The target is the ribosomal silencing factor RsfS from Eubacteriales: MEKMIKKIHELLLDKKAQDIVTLSLKEVTTIADYFIVATGTSSTHINALSEHIEKELAKEHVYPKHKEGKLRGEWVLMDYTDIVIHIFNKELRSYYDLERIWNDAKRIEI

The starting binder is an antibody Fv: VH: EVQLVESGGGLVQPGGSLKLSCAASGFTISYDDMNWVRQAPGKGLEWVARINSKWFGSDTYYADSVKDRFTISRDDSKNTAYLQMNNLKTEDTAVYYCARLDIFDTFGFDYWGQGTLVTVSS VL: QTVVTQEPSLTVSPGGTVTLTCGSSTGAVTTGNYANWVQQKPGQAPRGLIGSTSNRVSGTPARFSGSLLGGKAALTLSGVQPEDEAEYYCLLGGSSYNVFGGGTKLTVL

Structure prediction before any mutation:
């Protein structure tokens, strides 16, 4: 789990995602263990981040259960069961402020 | 194919209770926001309630006209949303629609059920 | 309480252009109100047309476009067809509430 979070952080940094935050939900809810939240600068950038993560994790036989939002590229969700990745543009990240909604979640330092 | 089917409407006396169901197929209901919208005979649309996707804690919101009397909920194992209506009044008489809000792409109500009629009458 | 105001009725000739508006009692409509447009024909369930000000829902004809205009949400129909005769509802909201307008009856003559 910790290895996988670090890998996803590295992949996001490789493609210059902004404001990468990891939230631990383990003592808060059962919907996932972690949210990884990042900002992309355009729909093209957001989709490139998502594709990079999916491609690199597939090399280790890690596949998402579900993926949403690639059509518009303003919010892409990648559901890896225990880890859920959210890549927003800046406007939607402010509106859907997951850190405020899940304010009982612990921020994890990578 | 995405489909929403409401059920549970009927005739009830003032002060009574009724529970509406909205069965979803073709998508996972907890991934999006689900809404109830009603339309009284000869009137316009009125938003009633929303349950947010599980990604936002499944938070619920209500119109002032139904607050504290109605409860929206979702059962993920049955892929179904519900509207529990208590202390019904004659002004609650309406066709009740469920609708999906497509939170990932358009933020539009892209799917609607056919509606179920609730009549509150003495 | 927020009141959402729409023209009660509008008339347009086939092939013409018409713009429906949607105002809020609390001030100018912005992208943060996530304006929705919904069409309803007699005896039918509503049909979503536009989400978040300007995003066409799947199946919405290209002649329908959404925008902000003069502090209101706007639905513009260009090249109106006879089948566009319907009632059109605007919904404005925020994170905790949603309010429908009273609807605009569009007549195509």
């Amino acid at each position: 789990m910790e290895k996988m979070i670090k890998k996803i952080h590295e992949l996001l940094l490789d493609k210059k995602a902004q404001d990468i935050v990891t939230l631990s939900l383990k003592e808060v809810t059962t919907i996932a263990d972690y949210f990884i939240v990042a900002t992309g600068t355009s729909s093209t950038h957001i989709n490139a981040l998502s594709e990079h993560i999916e491609k690199e994790l597939a090399k280790e036989h890690v596949y998402p259960k579900h993926k949403e939002g690639k059509l518009r590229g303003e919010w892409v969700l990648m559901d890896y069961t225990d880890i859920v990745i959210h890549i927003f543009n800046k406007e939607l990240r402010s509106y859907y402020d997951l850190e405020r909604i899940w304010n009982d979640a612990k921020r994890i330092e990578i | 194919e995405v489909q929403l089917v409401e059920s549970g409407g009927g005739l009830v006396q003032p002060g009574g209770s009724l529970k509406l169901s909205c069965a979803a197929s073709g998508f996972t209901i907890s991934y999006d926001d689900m809404n109830w919208v009603r339309q009284a005979p000869g009137k316009g649309l009125e938003w009633v309630a929303r349950i947010n996707s599980k990604w936002f804690g499944s938070d619920t919101y209500y119109a002032d006209s139904v607050k504290d009397r109605f409860t929206i909920s979702r059962d993920d194992s049955k892929n179904t949303a519900y509207l529990q209506m208590n202390n019904l009044k004659t002004e609650d008489t309406a066709v009740y629609y469920c609708a999906r809000l497509d939170i990932f792409d358009t933020f539009g109500f892209d799917y609607w059920g056919q509606g179920t009629l609730v009549t509150v009458s003495s | 309480q927020t009141v959402v105001t729409q023209e009660p009725s509008l008339t347009v000739s086939p092939g013409g252009t018409v713009t429906l508006t949607c105002g809020s009692s609390t001030g100018a409509v912005t992208t943060g109100n996530y304006a929705n447009w919904v069409q309803q024909k007699p005896g039918q369930a509503p049909r979503g047309l536009i989400g978040s000000t300007s995003n066409r829902v799947s199946g919405t004809p290209a002649r329908f476009s959404g925008s902000l205009l003069g502090g209101k949400a706007a639905l513009t129909l260009s090249g109106v067809q006879p089948e566009d005769e319907a009632e059109y509802y605007c919904l404005l909201g925020g994170s905790s509430y949603n309010v429908f307008g009273g609807g605009t009856k569009l007549t195509v003559l």

Binder residues carry H: or L: for the heavy or light chain, target residues have no prefix, and numbering is sequential along each chain. The site spans strands bearing Glu68, Trp75 and Leu77, a loop with Leu71 and Arg72, and a helical region with Leu92, Tyr95, Tyr96 and Leu98. All structures and binding effects here are computed rather than measured.

## H:Trp55Lys and H:Phe56Tyr

Do H:Trp55Lys and H:Phe56Tyr, both in CDR-H2, make this a weaker binder? Yes, it is predicted to be far weaker.

At the start, H:Trp55 rests against Phe35, Leu77 and Val84, while H:Phe56 sits among Trp75, Tyr96, Leu98 and Ile101. The variant cannot be placed reliably, but a charge and a hydroxyl may suit these greasy surroundings poorly. We keep the starting design.

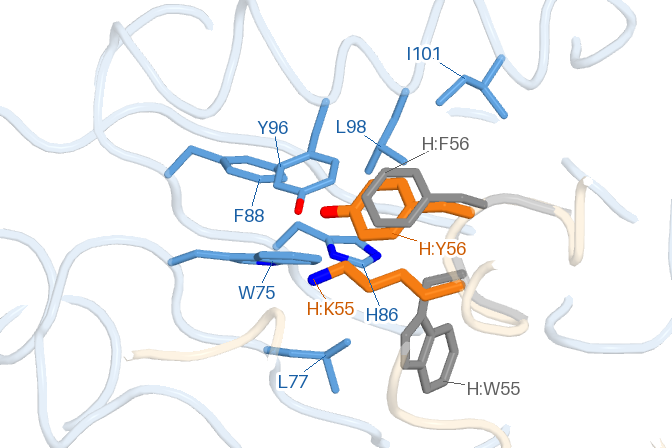
H:Trp55Lys and H:Phe56Tyr are laid onto the starting pose near Trp75, Leu77 and Tyr96, with old side chains gray, new ones orange and target residues blue. Only one of the repeated predictions is pictured each time, with dashes for its possible hydrogen bonds; the text counts only contacts that most of the models share.

## H:Tyr31His and H:Phe107Leu

Does binding survive H:Tyr31His and H:Phe107Leu intact? No, it is predicted to weaken.

In CDR-H1, H:Tyr31 touches His66 and hydrogen-bonds to Asp79; in CDR-H3, H:Phe107 leans on Leu92 and Tyr96. Smaller replacements might fall short of these partners, though the new pose is uncertain. Neither mutation stays.

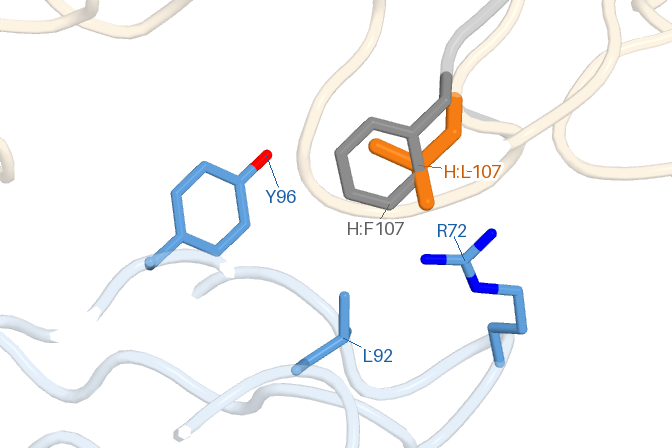
H:Phe107Leu is shown with Arg72, Leu92 and Tyr96.

## H:Tyr31Lys and H:Phe56Leu

Is binding impaired by H:Tyr31Lys and H:Phe56Leu? Not at all; predicted binding is greatly enhanced.

H:Lys31 trades the tyrosine's contacts for a salt bridge with Glu68. H:Leu56 gives up Ile101 but keeps Trp75, Tyr96 and Leu98. The charge pairing, an easier fit for leucine, or both could be responsible. This becomes the best design so far.

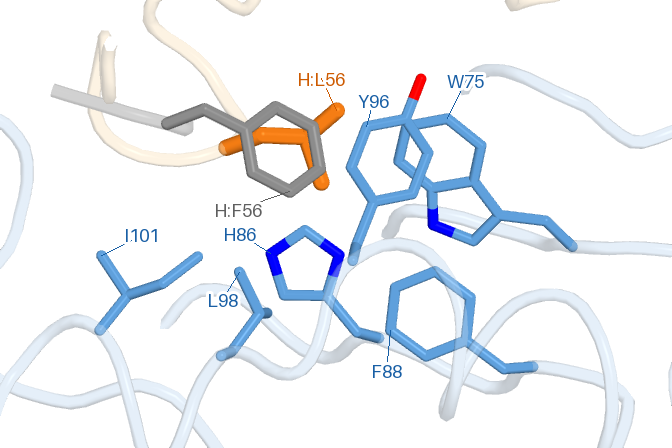
H:Phe56Leu is shown among Trp75, Tyr96, Leu98 and Ile101.

## H:Leu56Val and L:Tyr34Lys

Would you expect a weaker binder from H:Leu56Val and L:Tyr34Lys? Yes, the prediction is far weaker.

Valine touches the same residues as leucine. In CDR-L1, however, L:Tyr34 lies against Leu92 and Tyr95 and hydrogen-bonds to the Leu92 backbone, and lysine replaces all this with a salt bridge to Glu91. The bridges from H:Lys31 to Glu68 and H:Asp105 to Arg72 also disappear. The new charge pair seems poor compensation, and we drop both mutations.

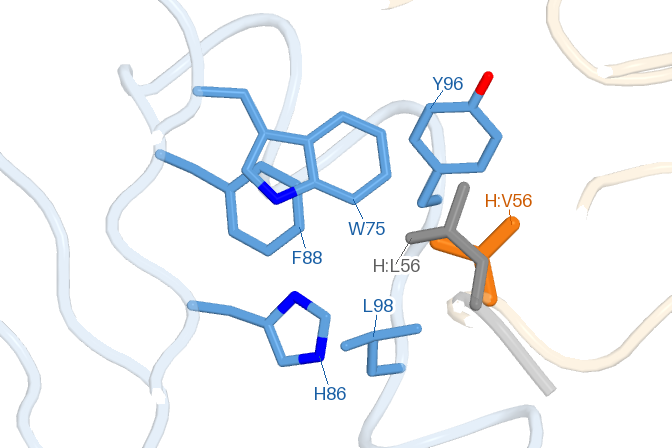
H:Leu56Val appears beside Trp75, Tyr96 and Leu98.

## H:Asn52Leu and H:Phe107Met

Does binding come through H:Asn52Leu and H:Phe107Met intact? Yes, it is computed to be about the same.

In CDR-H2, H:Asn52 meets Tyr96, whereas leucine only grazes Ile101. H:Met107 keeps the phenylalanine's contact with Tyr95 but loses Tyr96, and the H:Asp105 salt bridge goes too. The contacts do not explain why this costs so little. The best design so far stands.

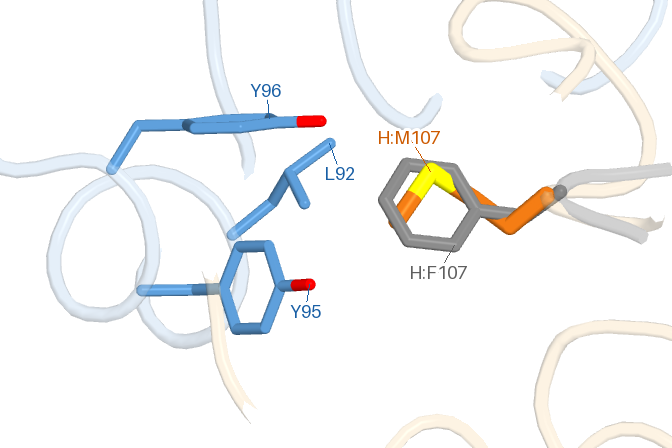
H:Phe107Met is drawn with Leu92, Tyr95 and Tyr96.

## H:Thr106Trp and L:Ser95Phe

Do H:Thr106Trp and L:Ser95Phe, in the two CDR3 loops, impair binding? No, modelled binding is preserved.

H:Thr106 just brushes Arg72, while tryptophan covers Leu71 and Arg72. L:Phe95 exchanges the serine's contact with Tyr95 for Tyr96, Arg100 and Ile101. H:Asp105 again loses its salt bridge, perhaps offsetting the added packing. Neither mutation is carried forward.

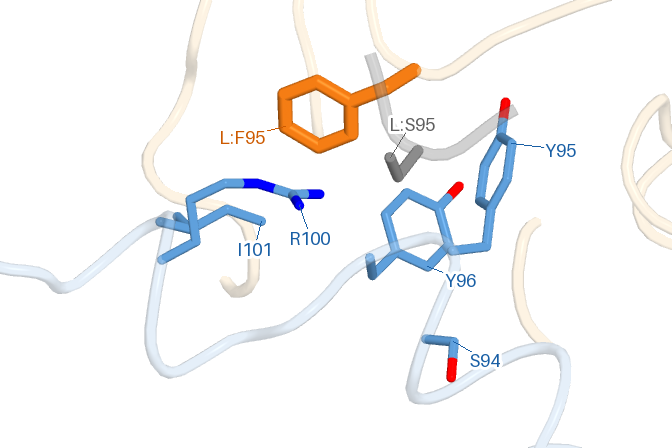
L:Ser95Phe is shown near Tyr95, Tyr96, Arg100 and Ile101.

## H:Lys54Met and L:Asn55Tyr

Might H:Lys54Met and L:Asn55Tyr, in the two CDR2 loops, make the binder weaker? Not weaker, just about equivalent in the prediction.

Methionine settles against Ile31, which lysine hardly reaches. L:Tyr55 still touches Arg72 but lacks the asparagine's hydrogen bond, and H:Lys31 loses its bridge to Glu68. Gains and losses may cancel, so we adopt neither.

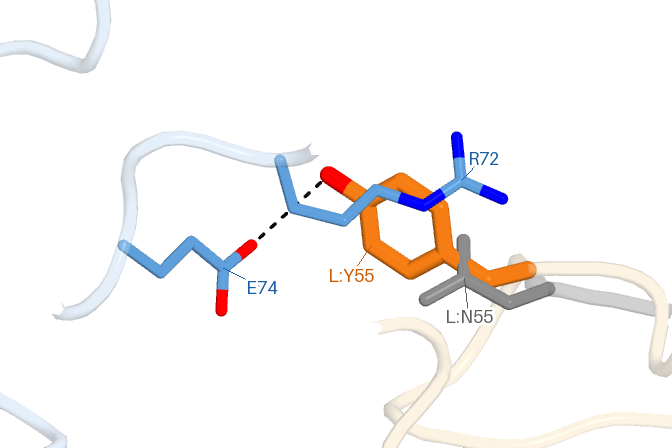
L:Asn55Tyr appears with Arg72 and Glu74.

## L:Thr31Tyr and L:Tyr34Trp

Does binding hold up under L:Thr31Tyr and L:Tyr34Trp? No, it is predicted to weaken sharply.

L:Thr31 hydrogen-bonds to Glu91, but tyrosine there finds no lasting partner. L:Trp34 lies against Glu91, Leu92 and Tyr95 without bonding to the Leu92 backbone. Bulk apparently cannot replace these CDR-L1 hydrogen bonds, and both mutations are set aside.

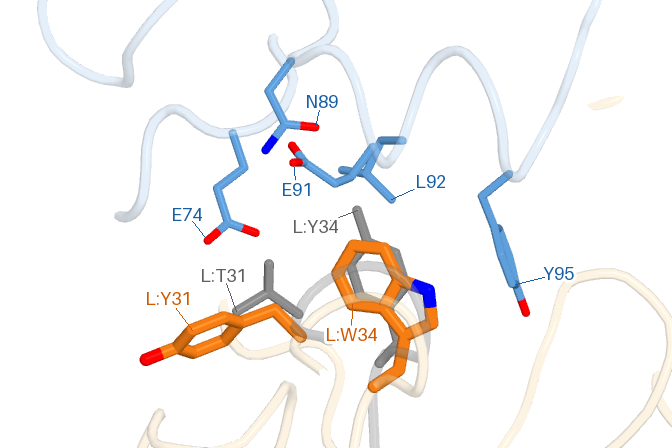
L:Thr31Tyr and L:Tyr34Trp are drawn with Glu91, Leu92 and Tyr95.

## H:Trp55Gln and H:Leu56Phe

Is binding impaired by H:Trp55Gln and H:Leu56Phe? Yes, severely, according to the prediction.

In the best design so far, H:Trp55 contacts Leu77, Asp79 and Val84 and makes a backbone hydrogen bond with His86, while H:Leu56 meets Trp75, Tyr96 and Leu98. With no dependable pose for the variant, we can only suspect that glutamine is too polar or phenylalanine too bulky. Neither stays.

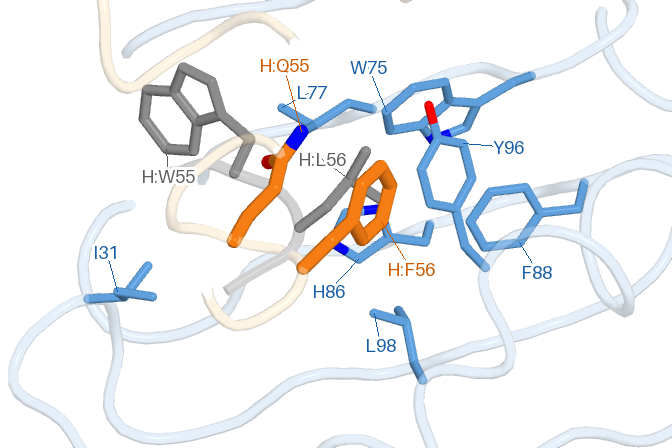
H:Trp55Gln and H:Leu56Phe are shown near Trp75, Leu77, His86 and Tyr96.

## H:Asp33Trp and H:Trp55Met

Can you tell whether H:Asp33Trp and H:Trp55Met give a weaker binder? They do, and the computed loss is large.

H:Asp33 in CDR-H1 hydrogen-bonds to Tyr96. Tryptophan removes that carboxylate and may crowd the site, while H:Met55 removes the ring lying on Leu77 and Val84. The new pose is unresolved, so the cause remains open. We discard the pair.

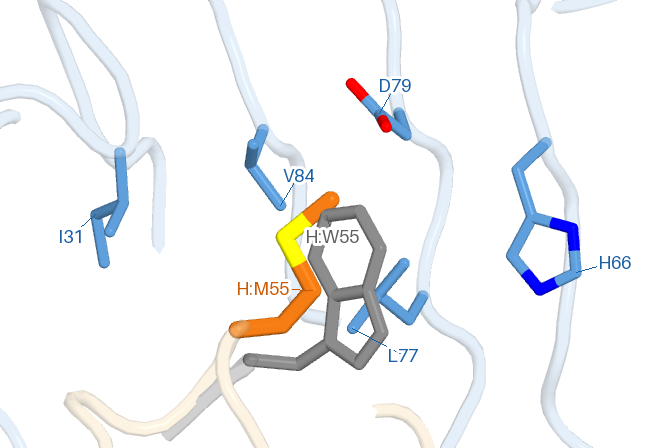
H:Trp55Met appears beside Leu77, Asp79 and Val84.

## H:Trp55Val and L:Gly93Leu

Does binding survive H:Trp55Val and L:Gly93Leu intact? Yes, and it is predicted to improve.

Valine lets go of Asp79 and Val84 but retains Leu77 and the backbone bond with His86. In CDR-L3, leucine presses on Tyr95, which glycine only skims. Leu71 gains a backbone-to-backbone hydrogen bond with H:Phe104 and packing from H:Phe107.

Together these gains seem to outweigh losing the H:Lys31 salt bridge, the L:Thr31 hydrogen bond and the contact between H:Phe104 and Trp75. Both mutations join the best design so far.

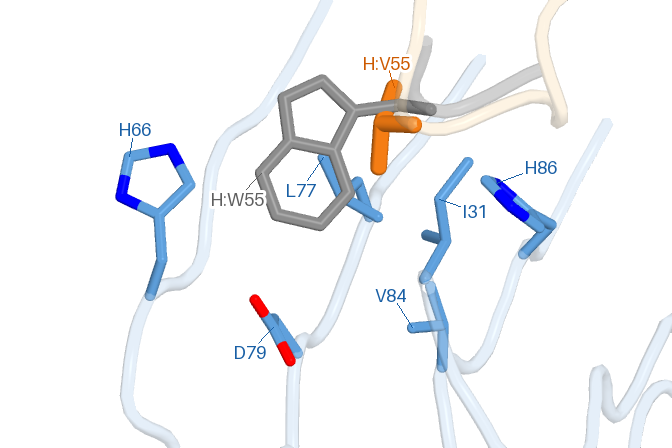
H:Trp55Val is drawn with Leu77, Asp79, Val84 and His86.

## H:Phe104Met and L:Tyr34Met

Does binding suffer from H:Phe104Met and L:Tyr34Met? Yes, modelled binding is impaired.

H:Met104 preserves the Glu68 contact and the Leu71 backbone bond, and adds Lys70. L:Met34 still touches Glu91 and Leu92 but has no hydroxyl to offer the Leu92 backbone. That missing bond is a plausible cause, though it is not tested alone. We keep neither mutation.

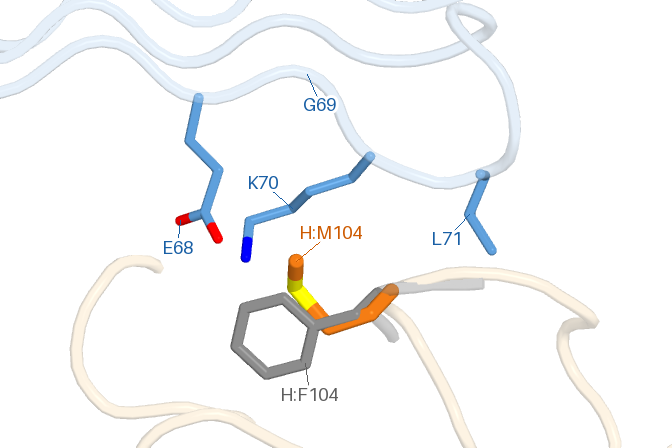
H:Phe104Met is shown with Glu68, Lys70 and Leu71.

## H:Leu56Ile and L:Tyr34Asp

Is the binder weaker with H:Leu56Ile and L:Tyr34Asp? Yes, it is expected to be far weaker.

No trustworthy pose emerges. Isoleucine branches nearer the backbone than leucine and may fit awkwardly among Trp75, Tyr96 and Leu98. Aspartate removes the tyrosine's hold on Leu92 and could repel Glu91. The best design so far is unchanged.

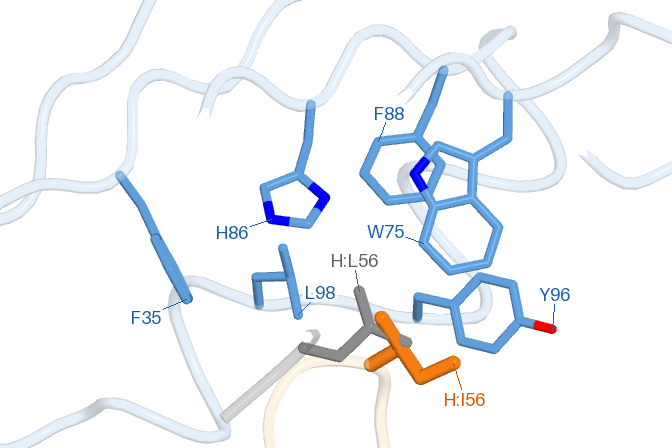
H:Leu56Ile appears among Trp75, Tyr96 and Leu98.

## H:Phe104Val and H:Phe107Leu

Does binding stay intact after H:Phe104Val and H:Phe107Leu? No, computed binding weakens.

H:Val104 keeps the backbone bond with Leu71 but loses Glu68. H:Phe107 spans Leu71, Leu92, Tyr95 and Tyr96, whereas leucine reaches only Leu71. Although L:Thr31 regains its bond to Glu91, the smaller side chains probably leave too much surface uncovered. Both phenylalanines remain.

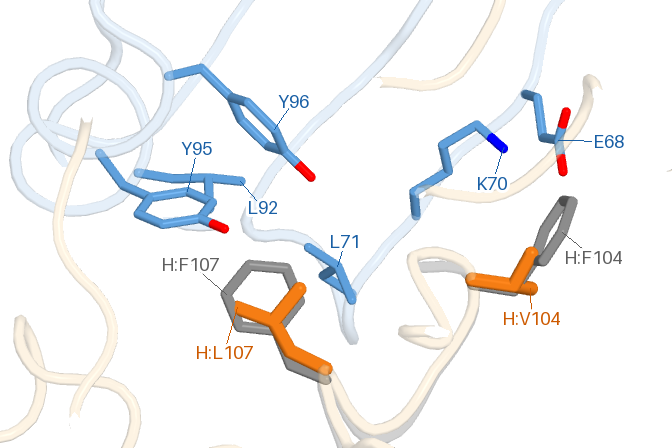
H:Phe104Val and H:Phe107Leu are drawn with Glu68, Leu71, Leu92, Tyr95 and Tyr96.

## H:Asn52Ser and H:Leu56Phe

Is binding impaired by H:Asn52Ser and H:Leu56Phe? Yes, the predicted impairment is large.

Serine loses the asparagine's contact with Tyr96. Phenylalanine keeps the leucine's partners and adds Phe88, yet H:Val55 loses its bond with His86, H:Arg50 its packing against Tyr95, and L:Tyr34 its contact with Glu91. The larger ring may push the interface out of register, though serine could share the blame. Neither is retained.

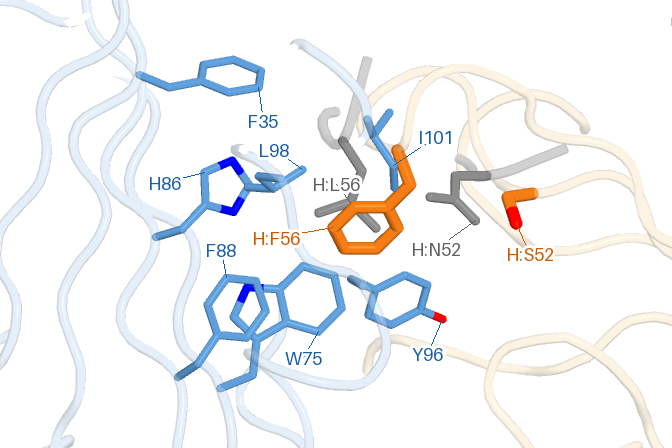
H:Asn52Ser and H:Leu56Phe are shown near Trp75, Phe88, Tyr96 and Leu98.

## What does RsfS want from a binder?

The best design overall carries H:Tyr31Lys, H:Trp55Val, H:Phe56Leu and L:Gly93Leu, and is predicted to bind far better than the start: VH: EVQLVESGGGLVQPGGSLKLSCAASGFTISKDDMNWVRQAPGKGLEWVARINSKVLGSDTYYADSVKDRFTISRDDSKNTAYLQMNNLKTEDTAVYYCARLDIFDTFGFDYWGQGTLVTVSS VL: QTVVTQEPSLTVSPGGTVTLTCGSSTGAVTTGNYANWVQQKPGQAPRGLIGSTSNRVSGTPARFSGSLLGGKAALTLSGVQPEDEAEYYCLLLGSSYNVFGGGTKLTVL

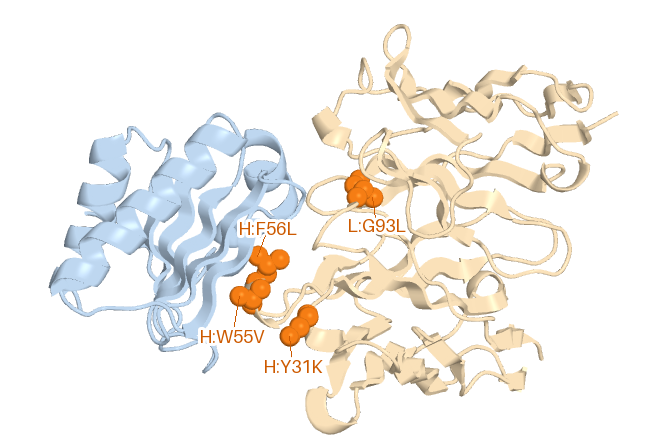
The final complex shows the target in pale blue and the binder in pale orange, with side chains that differ from the start as orange spheres.

The predictions favor a carefully shaped hydrophobic center: H:Leu56 against Trp75, Tyr96 and Leu98, and a broad ring at H:Phe107 across Leu71, Leu92, Tyr95 and Tyr96. They also favor, as a pair, compact H:Val55 on Leu77 and L:Leu93 on Tyr95.

Around that center, they favor keeping the polar links from L:Tyr34 to the Leu92 backbone, H:Asp33 to Tyr96, and H:Asp105 and L:Asn55 to Arg72, along with the backbone bonds to Leu71 and His86. The H:Lys31 salt bridge appears dispensable.

Because every mutation comes paired, the cautions are inferences: avoid replacing L:Tyr34, putting aromatic or beta-branched residues at H:56, placing polar or charged ones at H:55, or shrinking H:Phe107 to leucine. Extra contact alone does not ensure better predicted binding, especially when existing hydrogen bonds or salt bridges are lost.